# Side-chain substitutions at the interface of a minibinder and a single-stranded DNA-binding protein

Target, a single-stranded DNA-binding protein from Xanthomonadaceae (possibly one domain of it): MRLPFKNVTVFAGYVGNDPELRALASGDATLSLRIVSKHSYKQDNVWHTQDEWLTAVFYRALAEEVAARGIKRGSFVHVEGRRHTRSWTDGSGNKKNTQEVVVSAWHEIVVTQAEDAADNPMAAASPQKPPRPRPDREPNPARATTATGDFA

Starting minibinder, 79 residues: SPPGNYSPEELEEIYRLFKEVYEKTDDPELQMLLRTEITLMEKYPDIVQKLEIIDPSNGGRIYTFAEAVRRAREWRRQQ

The site lay mainly on the target's strands, including Val10, Phe76, His78 and the stretch from Trp106 to Val111, with loop residue Thr112 and helical residues Glu65 and Arg69 nearby. The binder laid its second helix across this surface and paired its first strand with the target's backbone at Glu108 and Val110. All structures and binding effects described here came from computer models, not experiments.

Each candidate was built on the current lead, initially the starting design, and compared with it. Substitutions always refer to the binder.

## The helix and the paired strand

L40I/K50E was expected to be a weaker binder than the starting design. In that design, helix residue Leu40 packed against target Ile109, and loop residue Lys50 hydrogen-bonded through its backbone to target Thr112. Isoleucine branches closer to the backbone than leucine, and glutamate would bring negative charge near target Glu115. Either might have hurt, but the candidate could not be placed reliably on the target.

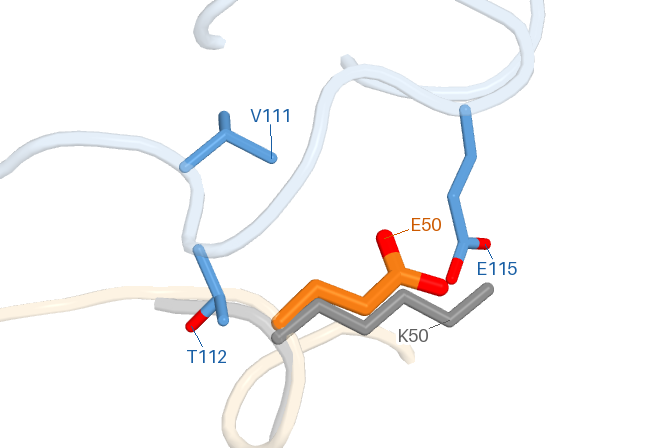
K50E laid onto the earlier pose near target Val111, Thr112 and Glu115, with the old side chain gray, the new one orange and target residues blue. Dashes in these pictures mark polar contacts in a single prediction; the text follows the consensus of the predictions, so the two can differ.

For T36L/P56R, the prediction was a much weaker binder. Helix residue Thr36 had packed against and hydrogen-bonded to target His78 and His107, while loop residue Pro56 had rested on target Glu65 and Trp106. Leucine may have crowded the histidines, and arginine may have loosened a loop stiffened by proline. No dependable model of the complex emerged to test these ideas.

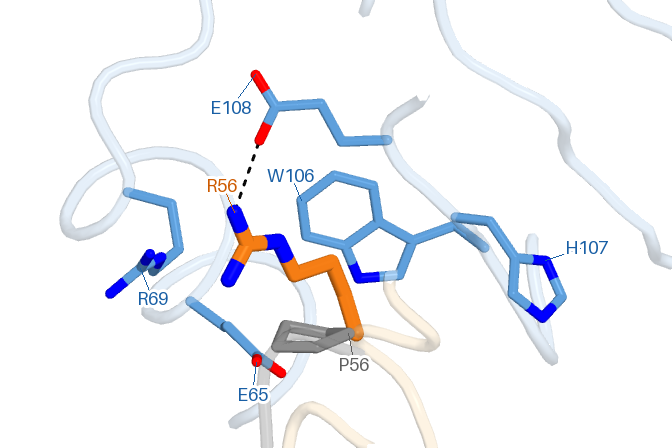
P56R beside target Glu65, Arg69, Trp106, His107 and Glu108.

E52K was expected to be a stronger binder and became the current lead. This strand position kept its backbone bond to target Val110 and its packing on Val110 and Thr112, although the glutamate's hydrogen bond to Thr112 disappeared. Elsewhere, binder Lys50 gained contact with target Asp116, and binder Ser57 bonded to target Glu65 as Pro56 left it. Positive charge may have better suited the acidic stretch following Thr112, though Lys52 formed no salt bridge with the target.

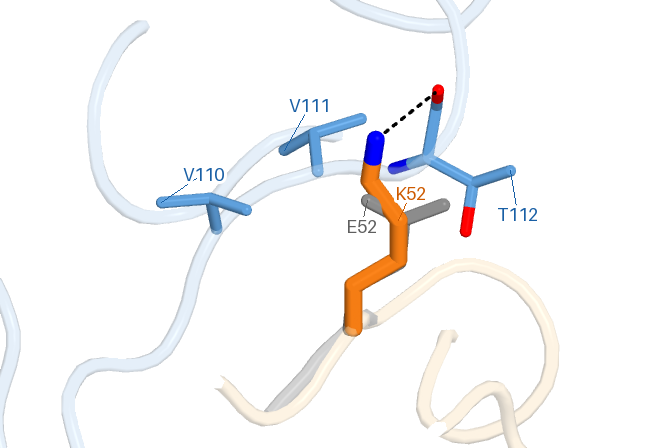
E52K beside target Val110, Val111 and Thr112.

P8E was expected to bind about as well as the current lead and was not adopted. Neither proline nor glutamate at this position in the first helix made steady contact with the target, which probably explained the indifference.

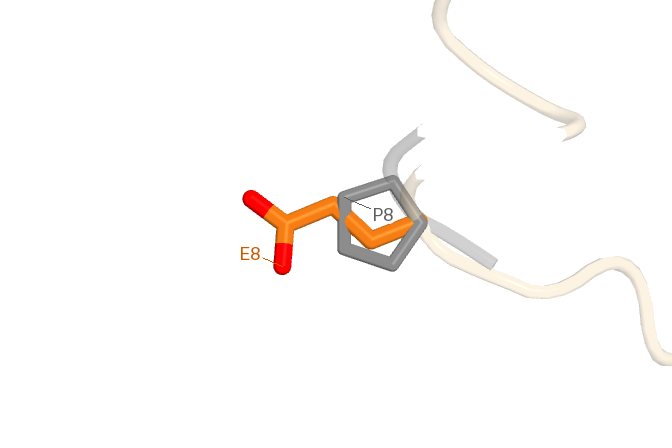
P8E, with no target residue close enough to be drawn.

T39E/I54L gave what was expected to be a far weaker binder, with no trustworthy placement on the target. Helix residue Thr39 had packed on target Val10 and His78 and hydrogen-bonded to the histidine. Strand residue Ile54 had paired with the backbone of target Glu108 and packed on Arg69, Glu108 and Val110. A long, charged glutamate might fit poorly against Val10, and leucine favors strands less than isoleucine, but the two effects were not separated.

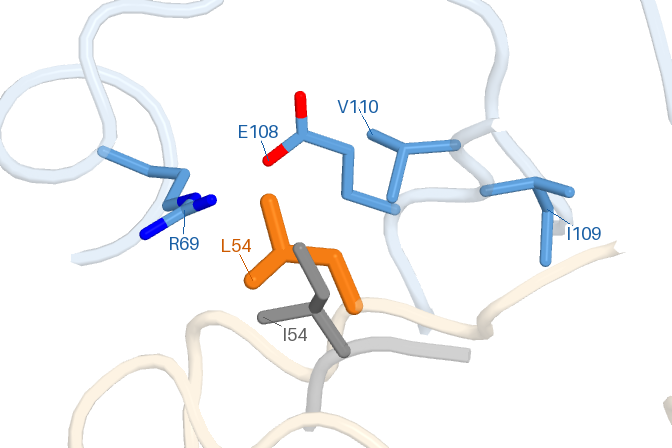
I54L laid onto the earlier pose near target Arg69, Glu108, Ile109 and Val110.

With K50P/K52R, a much weaker binder was expected, and the binding position was uncertain. In the current lead, the backbones of Lys50 and Lys52 bonded to target Thr112 and Val110, respectively. Arginine preserves both charge and backbone chemistry. Proline lacks an amide hydrogen and restricts the chain's shape, making it the likelier source of disruption at the entrance to the strand.

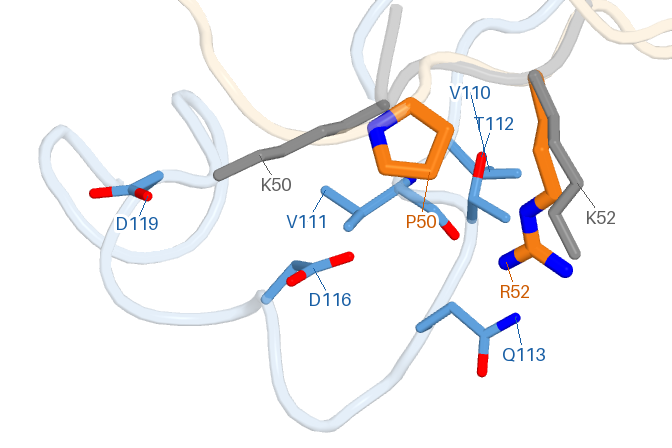
K50P/K52R laid onto the earlier pose near target Val110, Val111, Thr112, Gln113, Asp116 and Asp119.

T36V/I54R was expected to be neither a stronger nor a weaker binder, so the current lead stood. Val36 kept the packing on target His78 and His107 without threonine's hydrogen bonds. Arg54 kept its backbone pairing and packing and added a salt bridge to target Glu108, but sat close to the like-charged Arg69. Binder Tyr44 gained a bond to the backbone of target Ala12 and Pro56 reached His107, while Met32 left target Ala105 and Trp106 and Lys50 lost its backbone-to-backbone bond with Thr112. Gains and losses may have cancelled.

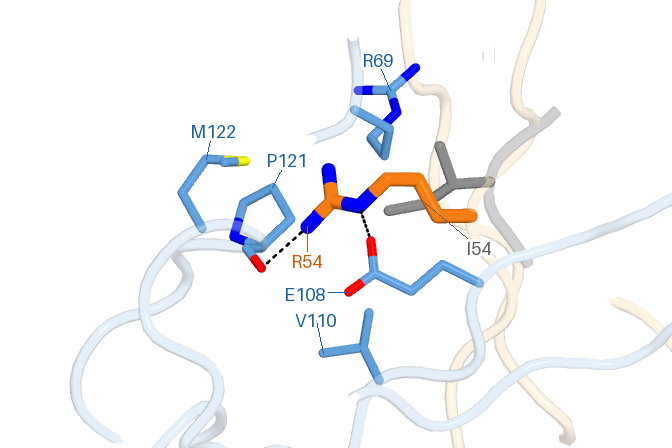
I54R beside target Arg69, Glu108, Val110, Pro121 and Met122.

Little change in binding was expected from I47K/K52R, and it was set aside. Loop residue Ile47 had packed on target Pro121, whereas lysine only grazed Asn120 and Pro121. Arg52 retained the backbone bond to target Val110 but lost the side-chain packing there and on Thr112. Those contacts appeared dispensable, and the tolerance of arginine pointed further toward proline as the problem in K50P/K52R.

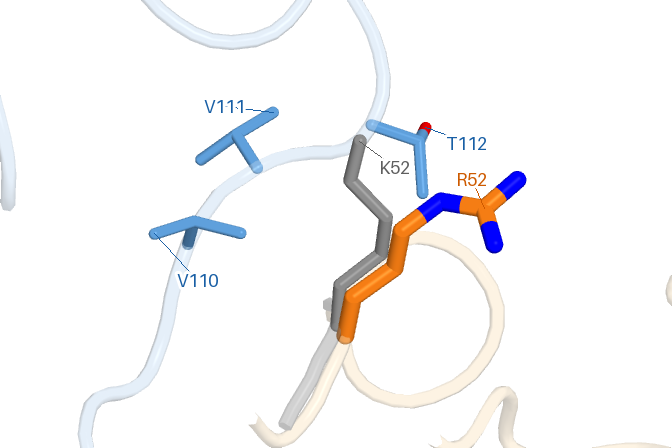
K52R beside target Val110, Val111 and Thr112.

## The helix face and the entrance to the strand

R35H alone was expected to make a far weaker binder. In the current lead, helix residue Arg35 packed on target Val10 and Glu80 and formed a salt bridge with Glu80. Histidine is shorter and usually uncharged, so loss of that bridge was a plausible cause, although the modelled complex was too uncertain to show it.

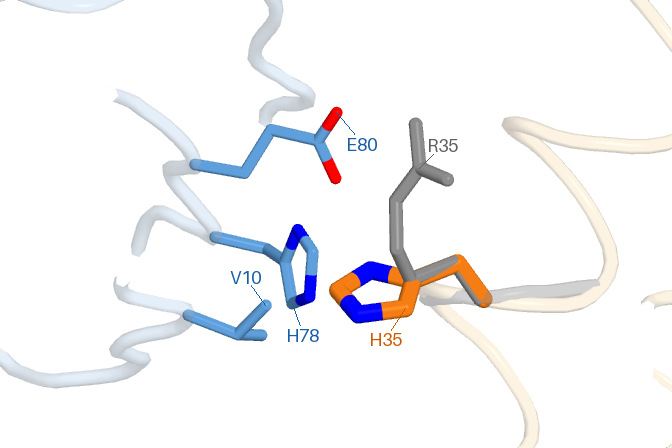
R35H laid onto the earlier pose near target Val10, His78 and Glu80.

T36V/K50N was expected to be a stronger binder, and both substitutions were carried forward. Val36, similar in shape to threonine, again packed on the target's histidines without hydrogen-bonding to them. Asn50 preserved the backbone bonding to target Thr112 but gave up the contact with Asp116. The binder shifted, bringing its Tyr44 against target Ala12, with a hydrogen bond to that backbone, and its Leu51 onto target Phe76. Meanwhile, Met32 left target Ala105 and Trp106, and Ser57 released Glu65. The new seating may have supplied the gain, which could not be assigned to either substitution alone.

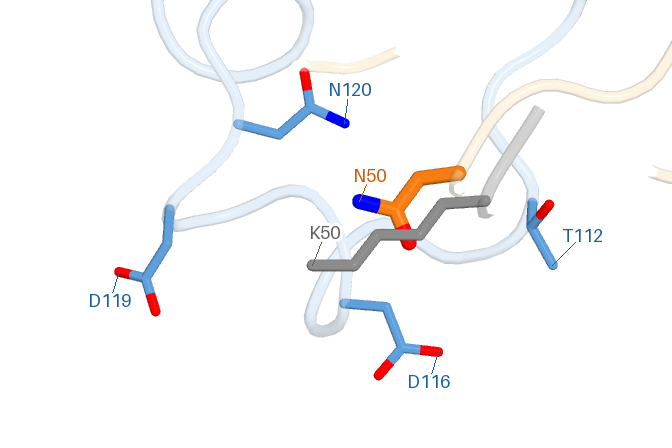
K50N beside target Thr112, Asp116, Asp119 and Asn120.

A much weaker binder was expected from V36L/I53G, which had no well-defined position on the target. Val36 had packed on target His78 and His107, and strand residue Ile53 on His107 and Ile109. Glycine removed that hydrophobic side chain and probably made the strand more flexible. Leucine at 36 had now appeared in two unfavorable pairs, suggesting limited room without proving it.

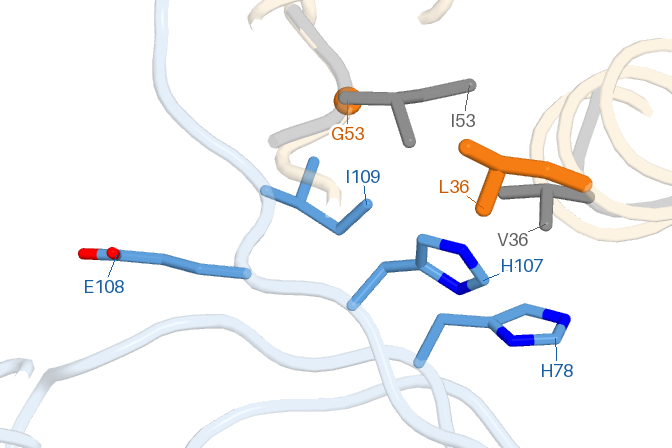
V36L/I53G laid onto the earlier pose near target His78, His107, Glu108 and Ile109.

R35H/N50H was expected to be a weaker binder than the current lead. In a shifted complex, His35 packed on target Val10 and Glu80 but offered Glu80 a hydrogen bond in place of the salt bridge. His50 kept the backbone bonding to Thr112, and binder Lys43 gained a bond to target Ser37. Together with R35H alone, this suggested that histidine was a poor replacement for arginine. The contacts did not establish why the penalty was smaller here.

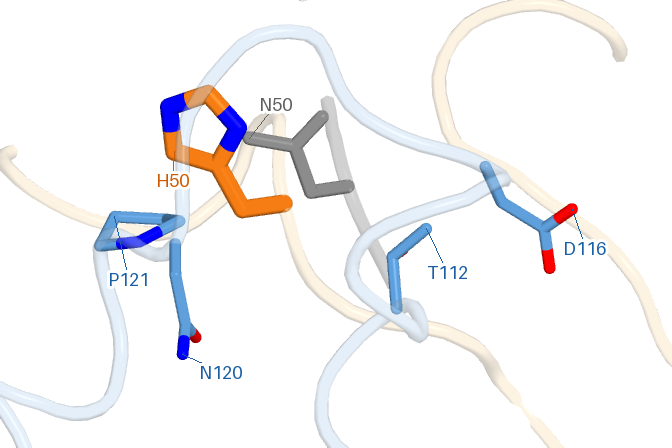
N50H beside target Thr112, Asp116, Asn120 and Pro121.

## The strand and its neighboring loops

The single substitution I54F was expected to give a weaker binder. Phenylalanine kept the backbone pairing and packing with target Glu108 and touched Arg69, but lost isoleucine's contact with Val110. As the binder moved, its Thr39 left target Val10 and its Tyr44 left Ala12. The rigid ring may have altered the seating at the expense of these distant contacts, whereas flexible arginine had been accommodated.

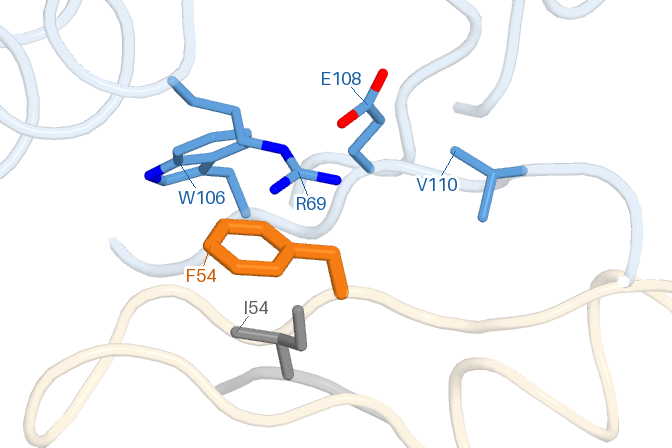
I54F beside target Arg69, Trp106, Glu108 and Val110.

R35K/Y44W was expected to be a far weaker binder. Lys35 retained the packing and salt bridge with target Glu80. Trp44, in the loop after the helix, still packed on target Phe76 but lost tyrosine's packing and hydrogen bond at Ala12, and binder Leu51 also left Phe76. These losses implicated the bulkier ring, which lacks a hydroxyl, although a contribution from lysine was not excluded.

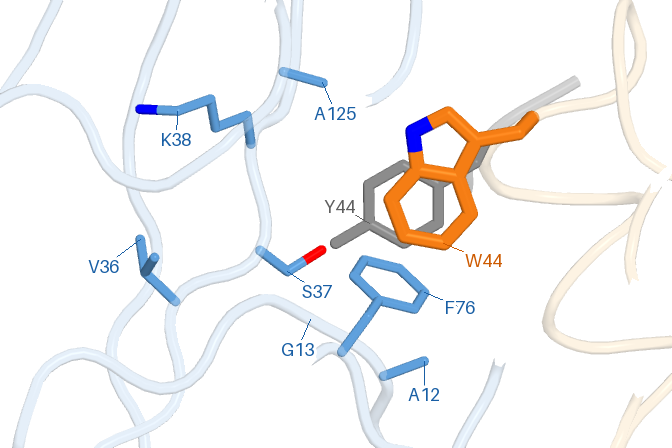
Y44W beside target Ala12, Gly13, Val36, Ser37, Lys38, Phe76 and Ala125.

K43G/L51A was expected to be a stronger binder and replaced the current lead. Lys43, at the end of the helix, had only brushed target Ser37, and glycine made no steady contact. Strand residue Leu51 had packed on target Phe76, Ile109 and Val111, whereas alanine lightly touched Ile109, Val110 and Val111. The binder shifted so that its Leu40 reached Phe76 and its Ile47 packed on Val111. Removing bulk may have let these neighbors settle against the target, though neither substitution was tried alone.

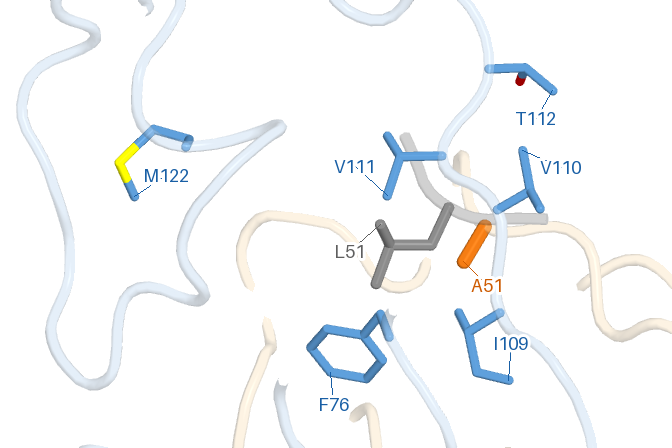
L51A beside target Phe76, Ile109, Val110, Val111, Thr112 and Met122.

For Y44N/P56R, a much weaker binder was expected. Tyr44 had packed on target Ala12 and Phe76 and hydrogen-bonded to Ser37 and the Ala12 backbone, but the short asparagine made no steady contact. Arg56 kept proline's packing on target Arg69 and Trp106, lost Glu65, and gained packing and a salt bridge at Glu108. The complex shifted and binder Leu40 left Phe76. The new bridge apparently could not offset the loss of tyrosine's contacts, proline's rigidity, or both.

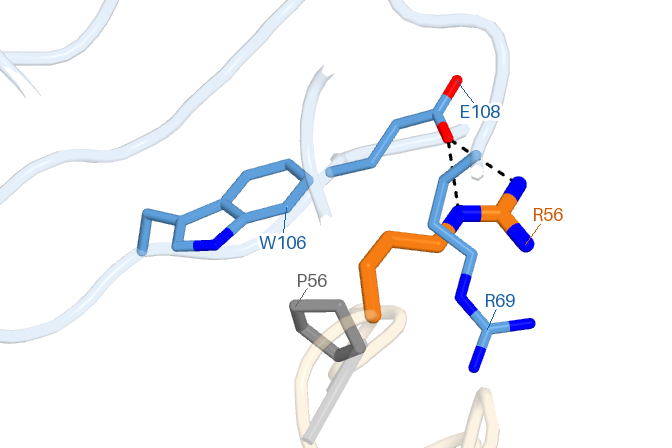
P56R near target Arg69, Trp106 and Glu108, with the old binder laid onto the new pose.

## The resulting interface

The best design carried T36V/K43G/K50N/L51A/E52K. It was expected to be a far stronger binder than the starting design, and its interface was modelled with confidence.

Final sequence: SPPGNYSPEELEEIYRLFKEVYEKTDDPELQMLLRVEITLMEGYPDIVQNAKIIDPSNGGRIYTFAEAVRRAREWRRQQ

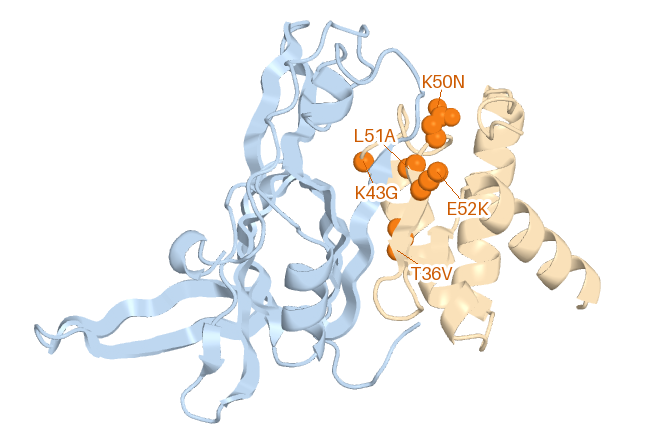
The whole final complex, with the target pale blue, the binder pale orange and side chains that differ from the start as orange spheres.

The predictions favored a binder strand paired with the target's backbone, with positions 50, 52 and 54 bonding to Thr112, Val110 and Glu108. Lysine was preferred to glutamate at 52, and isoleucine to phenylalanine at 54. Ile53 packed on target His107 and Ile109, and Pro56 on Glu65, Arg69 and Trp106. On the helix, the models favored Arg35 for its salt bridge to target Glu80, with compact Val36 and Thr39 against His78. Tyr44 supplied a ring and a hydroxyl at target Ala12, Ser37 and Phe76, while small residues at 43 and 51 accompanied hydrophobic packing by Leu40 and Ile47.

The clearest substitutions to avoid were histidine at 35 and phenylalanine at 54, each predicted to weaken binding on its own. Evidence from pairs also argued against leucine at 36, glutamate at 39, tryptophan or asparagine at 44, proline or glutamate at 50, glycine at 53 and arginine at 56. Overall, the predictions favored preserving backbone pairing and close packing over adding bulk or new salt bridges.